The target is a DUF3861 family protein from Alphaproteobacteria, and the binder is a nanobody. Both chains are numbered sequentially from their first residue.

Target sequence: MPYRYRIAVEEIGAEAVAKEPLVFEVTNHDDLLHILKLVQEKRVVPAEEAVELTVGLKLFAEVLLRHRAKPPFADFFPHVKEFMQQLKRYQP

Starting design: QVQLQESGGGLVQAGGSLRLSCAAAGRISSDYSFGWFRQAPGKEREFVGTMYLSSGSAYYADSVKGRFIISRDNAKNTVYLQMNSLKPEDTAVYYCAADIALFNGEEFFKYWGQGTQVTVSS

This is the structural model for those sequences.
């Protein structure tokens, strides 16, 4: 089994009441911390935003990969592959 | 651009061992991953394992974990798949793949070898 992660989404702030966080588990083909460092080194976005980009992209892409043969994902999947190729080759 | 060539496939009896090689030519940087995939007749290509070139860390499918080992020789630009305790269900064409690391799923590797046949007889 590749990497497994627990993701928790919790609203924060002074007005947040005792809401239950959204908690779920995922698997991923990659070590997210390793990929984050690589994305940060590319400087495609500021380093803080690289966290959002990396986590969001990796979660989204895993779902798309599993369903790549079916509408509506099939029509979009080639665009995801193209974006990944551009991100891989990005140079500041 | 990168060219990959697998070698080392063949016929082996169950319980035996085999080592595959993936020789890379072209520009490979430390931010690459190498992947091993396999495809049995009539089945979809499946993940076997990957390695981040920068760290040498390797990750395996559950079906091969503990039996297969990915290693590298950076001096020769070569990645290996050591396959031990082989089973008939390991019979497949084995492919090497490489790309800049971002996503180690099979659809996201840009460069692929031609494949080498591994046949495990019972």
């Amino acid at each position: 089994m590749p990497y497994r992660y627990r993701i928790a989404v919790e609203e924060i702030g002074a007005e947040a009441v005792a809401k239950e966080p959204l908690v779920f588990e995922v698997t991923n083909h990659d070590d997210l911390l390793h990929i984050l460092k690589l994305v940060q080194e590319k400087r495609v976005v500021p380093a803080e935003e690289a966290v959002e980009l990396t986590v969001g992209l990796k979660l989204f892409a895993e779902v798309l990969l599993r369903h790549r043969a079916k509408p509506p994902f099939a029509d979009f999947f080639p665009h995801v592959k193209e974006f990944m190729q551009q991100l891989k080759r990005y140079q500041p | 651009q990168v060219q990959l060539q697998e070698s080392g496939g063949g016929l082996v009896q169950a319980g035996g061992s085999l080592r595959l090689s993936c020789a890379a030519a072209g520009r490979i940087s430390s931010d690459y991953s190498f992947g091993w995939f396999r495809q049995a007749p009539g089945k979809e290509r499946e993940f076997v394992g990957t390695m981040y070139l920068s760290s040498g860390s390797a990750y395996y499918a559950d079906s091969v974990k503990g039996r297969f080992i990915i290693s590298r020789d950076n001096a020769k630009n070569t990645v290996y798949l050591q396959m031990n305790s082989l089973k008939p269900e390991d019979t497949a064409v084995y492919y090497c793949a490489a790309d800049i690391a971002l996503f180690n799923g099979e659809e996201f590797f840009k460069y692929w070898g031609q494949g080498t046949q591994v046949t495990v007889s019972s």

The starting nanobody sat across target helices and nearby loops, mostly through its long CDR3. Near the middle of that loop, the binder's Phe103 lay among the target's His29, Ala61, Glu62, Leu65 and Met84, with Leu102 beside it against Met84, Leu87 and Lys88. Charged residues flanked them: the binder's Asp99 paired with the target's Lys88 and Arg89, and its Glu107 with Arg68 and Lys81. From CDR2, the binder's Tyr52 hydrogen-bonded to the target's Asp30 and to the backbone of Asp31, while Tyr59 met Tyr3.

Everything described here, contacts and outcomes alike, was computed from predicted structures and their modelled interfaces; nothing was measured. Each variant was compared with the running best, which at first was the starting design.

## F103Y with Y111F

Two CDR3 mutations were made together. Phe103 filled a largely greasy spot between the target's His29, Ala61, Glu62, Leu65 and Met84, while Tyr111 only grazed Arg89. Predicted affinity decreased, so the starting design remained the running best. Tyr103 gained a hydrogen bond to Glu62 and a contact with Lys58 but lost His29, and Phe111 sat much as Tyr111 had. One possible reason is that the added hydroxyl was poorly suited to such apolar surroundings, though the pair was not separated here.

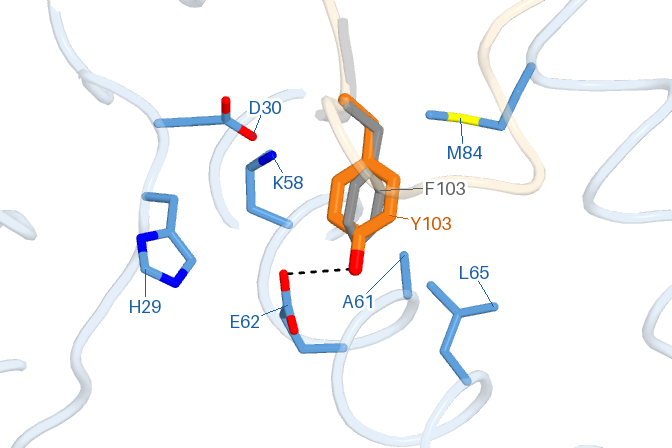
Close-up of F103Y, with the old side chain in gray, the new one in orange and target residues, including His29, Ala61, Glu62, Leu65 and Met84, in blue. Here and below, any dashes link polar atoms that lie close in one sampled model; the text counts only contacts that most of the models share.

## S29T with Y59R

The binder's Ser29, in CDR1, had no steady contact with the target. Tyr59, in CDR2, lay against the target's Tyr3 and hydrogen-bonded to it. With both mutations in place, predicted binding was improved, and this variant became the running best. Arg59 still touched Tyr3 and now also reached Pro2, hydrogen-bonding to its backbone; the binder's Phe47 met Pro2 as well. Thr29 still touched nothing steadily, so the longer, polar arginine is the likelier source of the gain, but the two mutations were not tested apart.

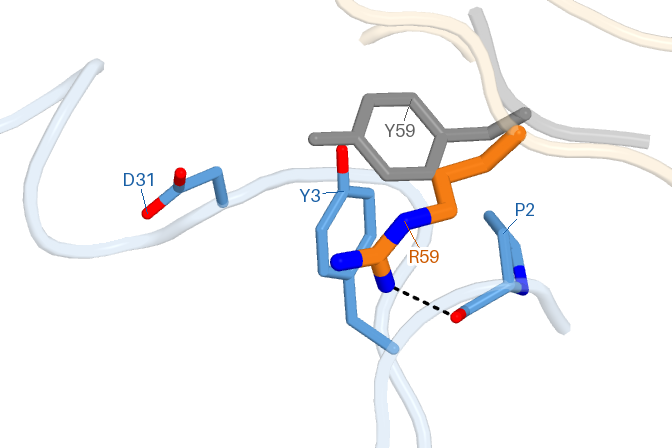
Close-up of Y59R near the target's Pro2, Tyr3 and Asp31.

## Y52E

Tyr52, in CDR2, hydrogen-bonded to the target's Asp30 and to the backbone of Asp31, and its ring rested on Asp31, His34 and Ile35. The mutation replaced it with a shorter, negatively charged side chain. Predicted affinity decreased sharply, and the running best stood. The model could not settle on a position for Glu52. Its charge probably sat badly beside two target aspartates.

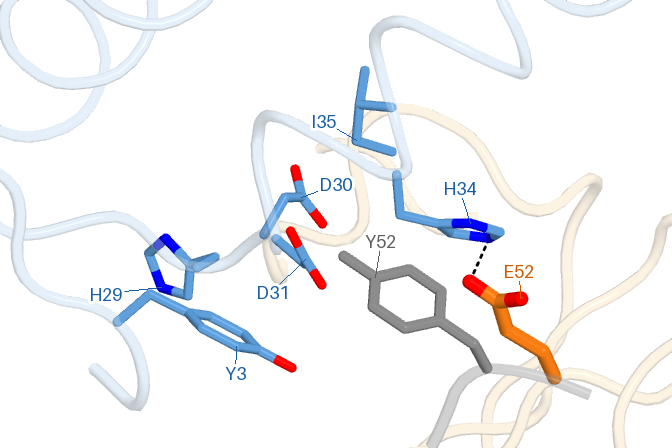
Close-up of Y52E beside the target's Asp30, Asp31, His34 and Ile35.

## Y111F

This variant removed only the hydroxyl of Tyr111, near the end of CDR3, where the residue had slight contact with the target's Arg89. Predicted binding was essentially unchanged, and the mutation was not carried forward. Phe111 kept the same slight contact, while the binder's Tyr52 lost its touch on Ile35. The hydroxyl had made no bond to the target, which probably explains why its loss mattered so little.

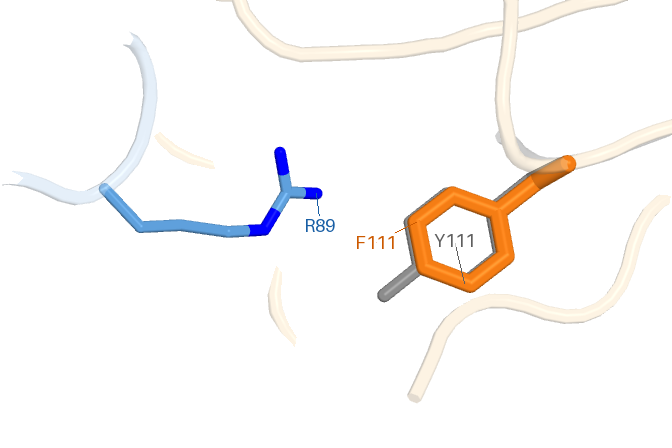
Close-up of Y111F near the target's Arg89.

## K110E

Lys110, in CDR3, sat close to the target's Arg89, positive beside positive. The mutation reversed the binder's charge. The result was a large drop in predicted affinity, and the running best was kept. Glu110 did form a salt bridge with Arg89. Elsewhere, Phe103 gained Lys58, Tyr52 lost Ile35, and Arg59 lost its hydrogen bond to the backbone of Pro2. These contacts do not satisfactorily explain so large a loss.

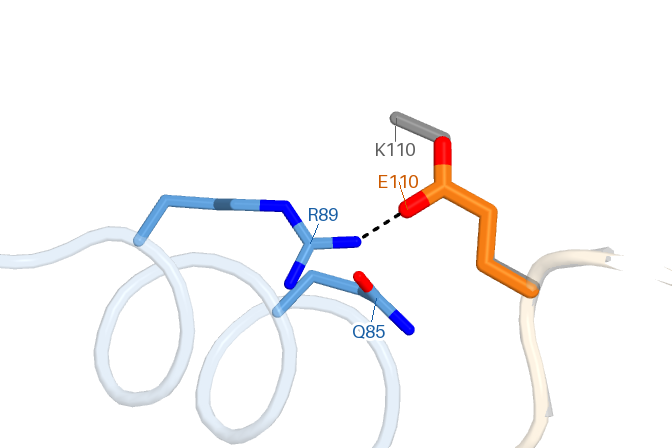
Close-up of K110E with the target's Gln85 and Arg89.

## G105H

Gly105, in CDR3, has no side chain and made only slight contact with the target's His29. The mutation put an aromatic ring there. Predicted affinity increased, and the variant became the running best, now carrying Thr29, Arg59 and His105. The new ring lay against His29 and Leu65. A few contacts were lost elsewhere: Phe47 with Pro2, Tyr52 with Ile35, and Phe108 with Val80. The likely benefit was extra side-chain surface where glycine had offered almost none.

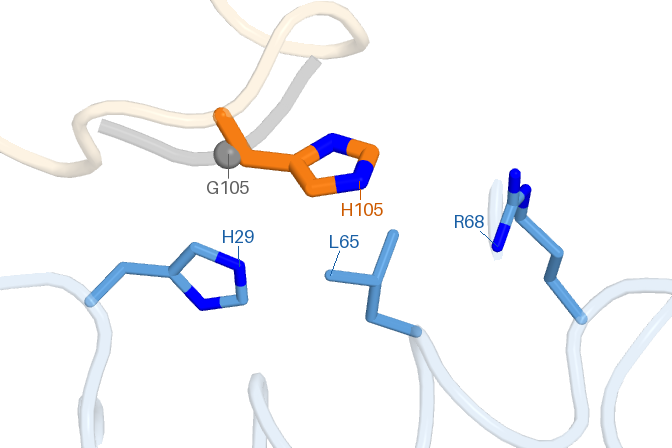
Close-up of G105H among the target's His29, Leu65 and Arg68.

## I100R with F103V

Both mutations fell in CDR3. Ile100 rested on the target's Lys88, and Phe103 filled its spot among His29, Ala61, Glu62, Leu65 and Met84. Predicted binding was reduced, leaving the running best in place. Arg100 still touched Lys88 and hydrogen-bonded to its backbone, but came near the like-charged Lys42. Val103 kept only Met84, although the binder's Phe108 picked up Leu65. Valine's smaller size may have left the spot underfilled; how much each mutation contributed is unknown.

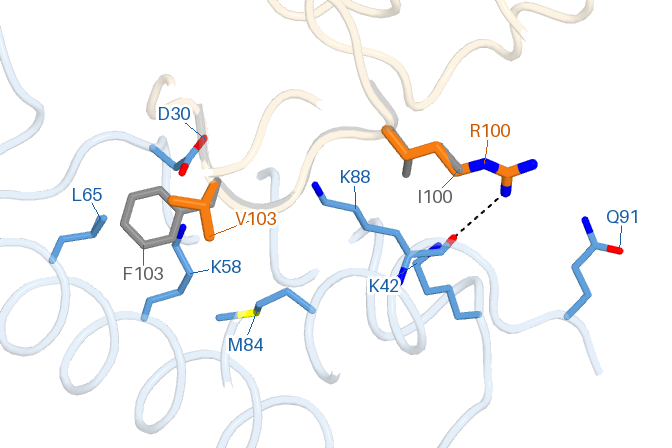
Close-up of F103V and I100R, with target residues including Lys42, Leu65, Met84 and Lys88.

## D99P

Asp99, early in CDR3, formed salt bridges with the target's Lys88 and Arg89 and a hydrogen bond to Gln85. Proline can make neither through its side chain. Predicted affinity decreased sharply, and the running best did not change. Pro99 kept only a slight contact with Lys88, and the neighboring Ile100 and Leu102 lost contacts too. Tyr32 gained Asp30, Ile35 and Leu38, evidently without making up the difference. The missing negative charge opposite two positive residues is the likely cause.

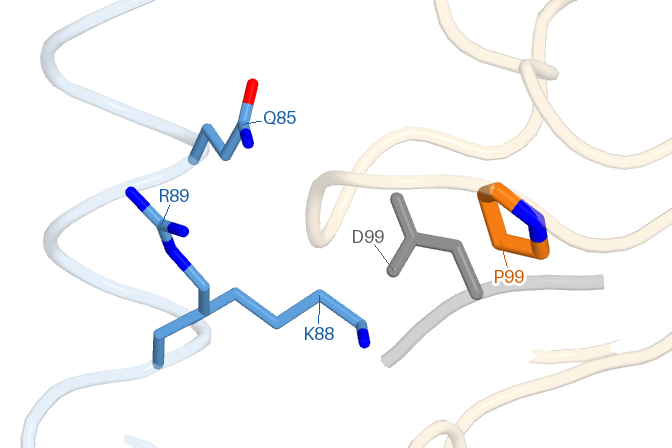
Close-up of D99P beside the target's Gln85, Lys88 and Arg89.

## D31G with H105R

The binder's own Asp31, in CDR1, lay against the target's Leu38. His105 rested on the target's His29 and Leu65. Changing both together brought a large decrease in predicted affinity, so the running best was retained. Gly31 had little left to offer Leu38. Arg105 kept both of its neighbors, hydrogen-bonded to His29 and paired with Glu62, but also sat near the positive Arg68. Meanwhile, Phe103 lost His29 and Glu62. The new polar contacts did not offset the losses, and the pair leaves the blame undivided.

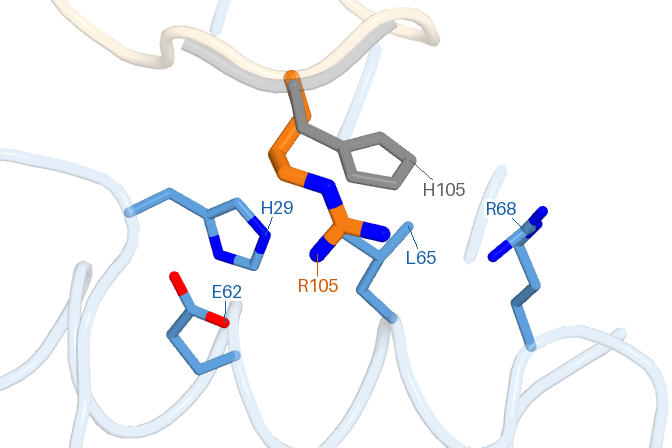
Close-up of H105R with the target's His29, Glu62, Leu65 and Arg68.

## Y52R with L102P

Tyr52 hydrogen-bonded to the target's Asp30 and to the backbone of Asp31, and lay against His34. Leu102, in CDR3, covered Met84, Leu87 and Lys88, while its backbone hydrogen-bonded to Lys58. The double variant suffered a large loss of predicted affinity and was set aside. Arg52 formed a salt bridge with Asp31 and a hydrogen bond to His34. Pro102 shifted to Ile35 and Leu38, giving up all of leucine's former contacts. That rearrangement may have outweighed the new salt bridge, but the two effects cannot be separated.

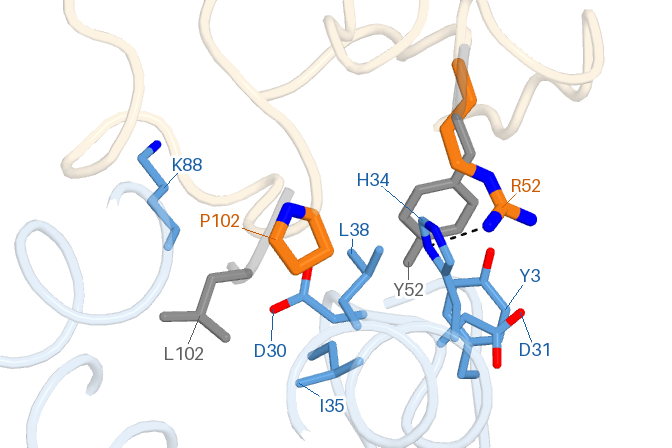
Close-up of L102P and Y52R, with target residues including Asp30, Asp31, His34, Leu38 and Lys88.

## D99N with E107V

Asp99 and Glu107 are both acidic CDR3 residues. The first paired with the target's Lys88 and Arg89, the second with Arg68 and Lys81 while also touching Leu65 and Phe77. Once both were neutral, predicted binding was greatly reduced; the running best remained. Asn99 kept only a backbone hydrogen bond to Lys88. Val107 retained Phe77 and a backbone hydrogen bond to Lys81. Losing negative charge against a positive surface is the likely reason, with the two sites' shares unresolved.

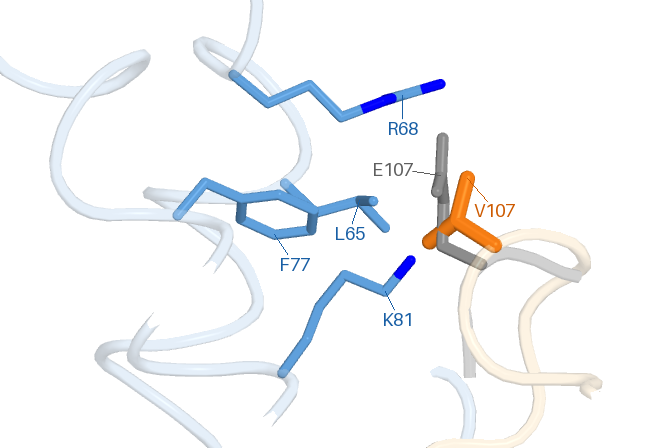
Close-up of E107V near the target's Leu65, Arg68, Phe77 and Lys81.

## R59I with E107P

In the running best, Arg59 touched the target's Tyr3 and hydrogen-bonded to the backbone of His29. Glu107 held its salt bridges with Arg68 and Lys81. The paired mutations sharply lowered predicted affinity and were not adopted. Ile59 lay against Pro2, Tyr3 and His29 but lost the hydrogen bond. Pro107 kept Leu65 and Phe77 without the salt bridges. Greasy contact alone apparently did not replace the polar interactions, though either mutation could have done more of the harm.

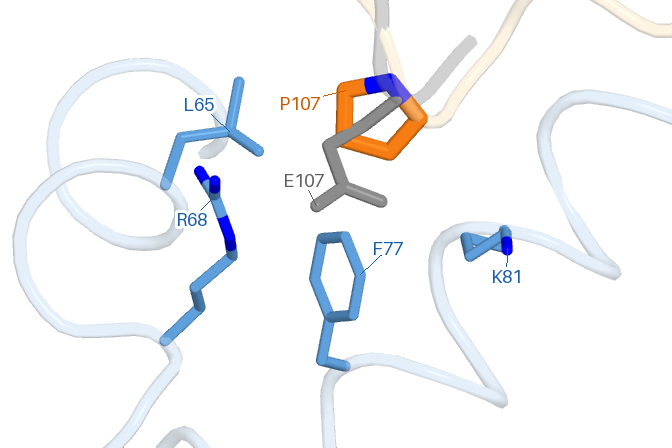
Close-up of E107P with the target's Leu65, Arg68, Phe77 and Lys81.

## L102E

Here Leu102 was changed alone. Its side chain covered the target's Met84, Leu87 and Lys88, and its backbone hydrogen-bonded to Lys58. Predicted affinity decreased by a large margin, and the running best held. Glu102 preserved the backbone bond and still touched Met84 and Lys88, but lost Leu87. A charged group was probably a poor replacement for leucine beside these greasy side chains, even with a lysine nearby.

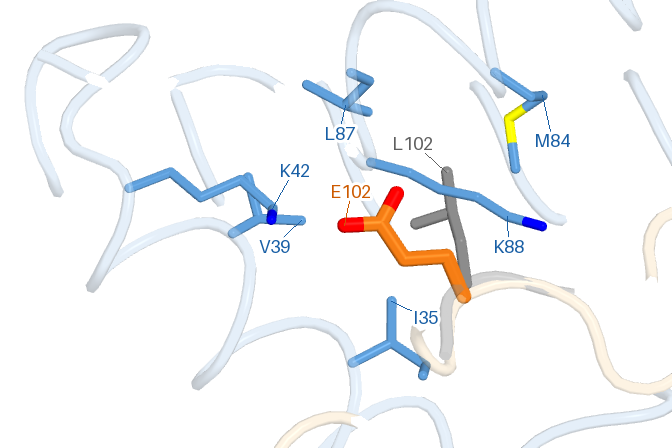
Close-up of L102E among target residues including Met84, Leu87 and Lys88.

## Y32G with R59I

Tyr32, in CDR1, had no steady contact with the target, while Arg59 touched Tyr3 and hydrogen-bonded to the backbone of His29. Together, these mutations left predicted binding much reduced, and the running best was unchanged. Gly32 made no steady contact either. Ile59 lay against Pro2 and Tyr3 without the hydrogen bond, and Asp99 lost its salt bridge with Arg89. The loss of arginine's polar reach may have contributed, but Y32G could also have mattered indirectly.

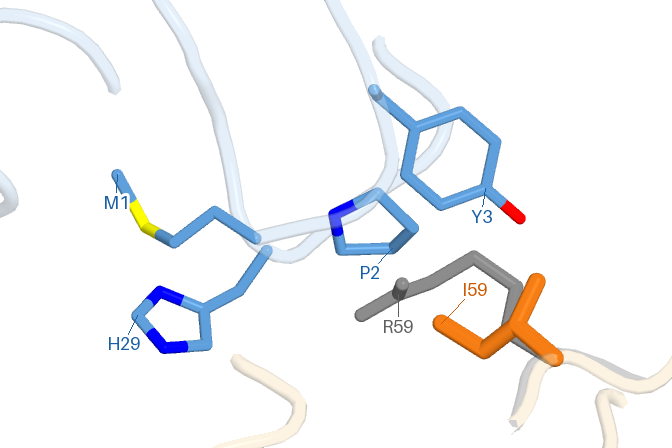
Close-up of R59I near the target's Met1, Pro2, Tyr3 and His29.

## Y52L with E107K

Tyr52 held Asp30 and the backbone of Asp31 by hydrogen bonds and lay against His34. Glu107 paired with Arg68 and Lys81. The double variant showed a steep fall in predicted affinity, and neither mutation was kept. Leu52 still touched His34 but made no hydrogen bonds. Lys107 kept its neighbors Leu65, Arg68 and Phe77, now with positive charge facing Arg68. Lost hydrogen bonding and reversed charge are both plausible causes.

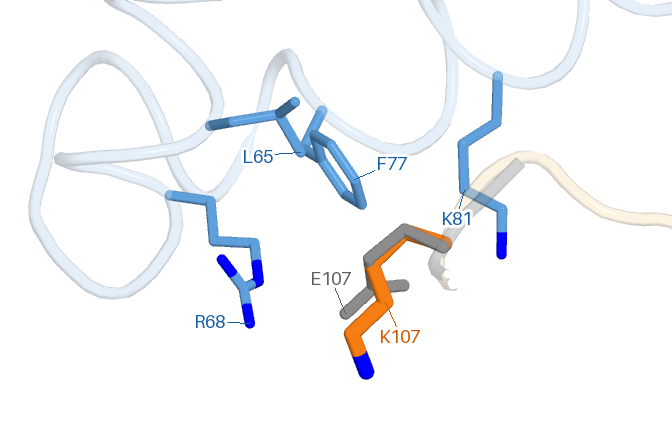
Close-up of E107K beside the target's Leu65, Arg68, Phe77 and Lys81.

## Y52N

This variant changed only Tyr52, with its hydrogen bonds to Asp30 and the backbone of Asp31 and its contact with His34. Asparagine is polar but much smaller. Predicted affinity decreased sharply, and the running best stayed as it was. Asn52 made neither hydrogen bond and had only slight contact with His34. It was probably too small to replace tyrosine.

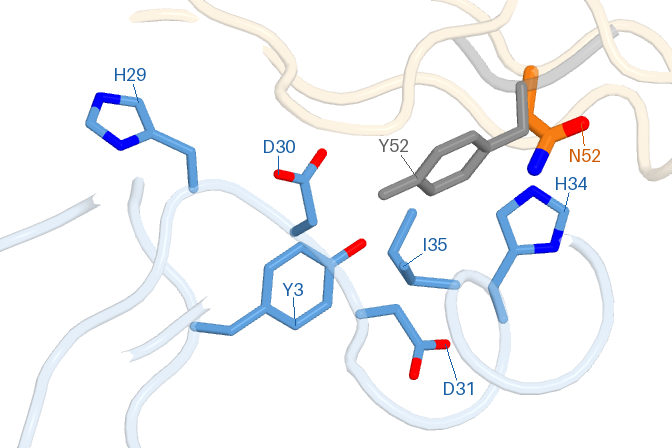
Close-up of Y52N with target residues including Asp30, Asp31 and His34.

## Y52H

Histidine kept an aromatic ring at position 52, where tyrosine had bonded to Asp30 and the backbone of Asp31 while resting on His34. Predicted binding was again greatly reduced, and the mutation was not carried forward. His52 still lay against His34, but both hydrogen bonds were gone; nearby, Leu102 exchanged Met84 for Leu38. An aromatic ring alone was apparently not enough.

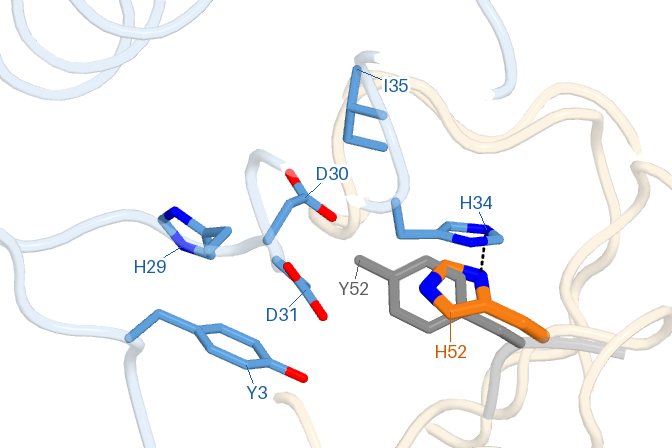
Close-up of Y52H with target residues including Asp30, Asp31 and His34.

## Y52V

Valine offered position 52 a small, greasy side chain in place of the tyrosine that bonded to Asp30 and the backbone of Asp31 and covered His34. A large decrease in predicted affinity followed, and the running best was retained. Val52 had only slight contact with His34 and no hydrogen bonds, and Leu102 again traded Met84 for Leu38. Valine lacks both tyrosine's polar group and its broad ring, which likely explains the loss.

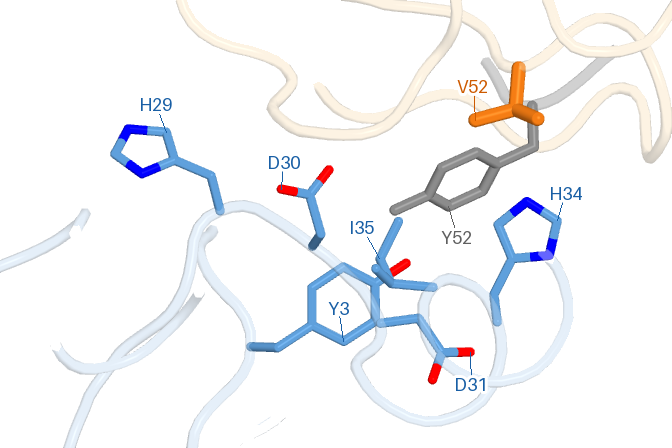
Close-up of Y52V with target residues including Asp30, Asp31 and His34.

## The overall best

The best design was the starting nanobody with S29T, Y59R and G105H. Its predicted affinity was far higher than the starting design's, although confidence in the modelled interface was only moderate.

Final design: QVQLQESGGGLVQAGGSLRLSCAAAGRITSDYSFGWFRQAPGKEREFVGTMYLSSGSARYADSVKGRFIISRDNAKNTVYLQMNSLKPEDTAVYYCAADIALFNHEEFFKYWGQGTQVTVSS

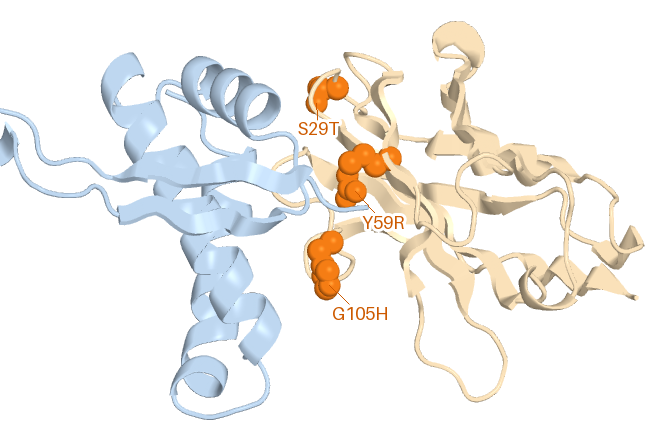
The whole final complex, with the target in pale blue, the binder in pale orange and the side chains that differ from the start shown as orange spheres.

## What this target wants from a binder

The predictions favor tyrosine at binder position 52, where it combines a broad ring against the target's His34 with hydrogen bonds to Asp30 and the backbone of Asp31. Glutamate, asparagine, histidine and valine each fared far worse there alone, as did arginine and leucine in pairs.

Along the target's positive surface, the predictions favor acidic side chains. Aspartate at 99 suits Lys88 and Arg89, and its replacement by proline alone was costly. Glutamate at 107 suits Arg68 and Lys81, but its replacements were always tested with another mutation, so that lesson is less certain. Negative charge is no universal remedy: K110E fared far worse despite gaining a salt bridge.

Between these charged sites, the interface favors greasy bulk. Leucine at 102 suits Met84 and Leu87, and glutamate there is best avoided. Phenylalanine at 103 appears to suit the spot around Ala61, Leu65 and Met84. Tyrosine and valine did worse there, though only in pairs; Y111F was neutral alone, which points toward F103Y as the harmful half of its pair.

Histidine at 105 adds useful contact with His29 and Leu65. Arginine at 59 appears to help near Tyr3 through its polar reach, but it arrived with S29T, and its replacement by isoleucine was tested only in pairs. The predictions therefore favor keeping Tyr52, Asp99 and Leu102 first, preserving the Phe103 and Glu107 contacts, and avoiding substitutions that trade a well-matched side chain for a single new polar contact.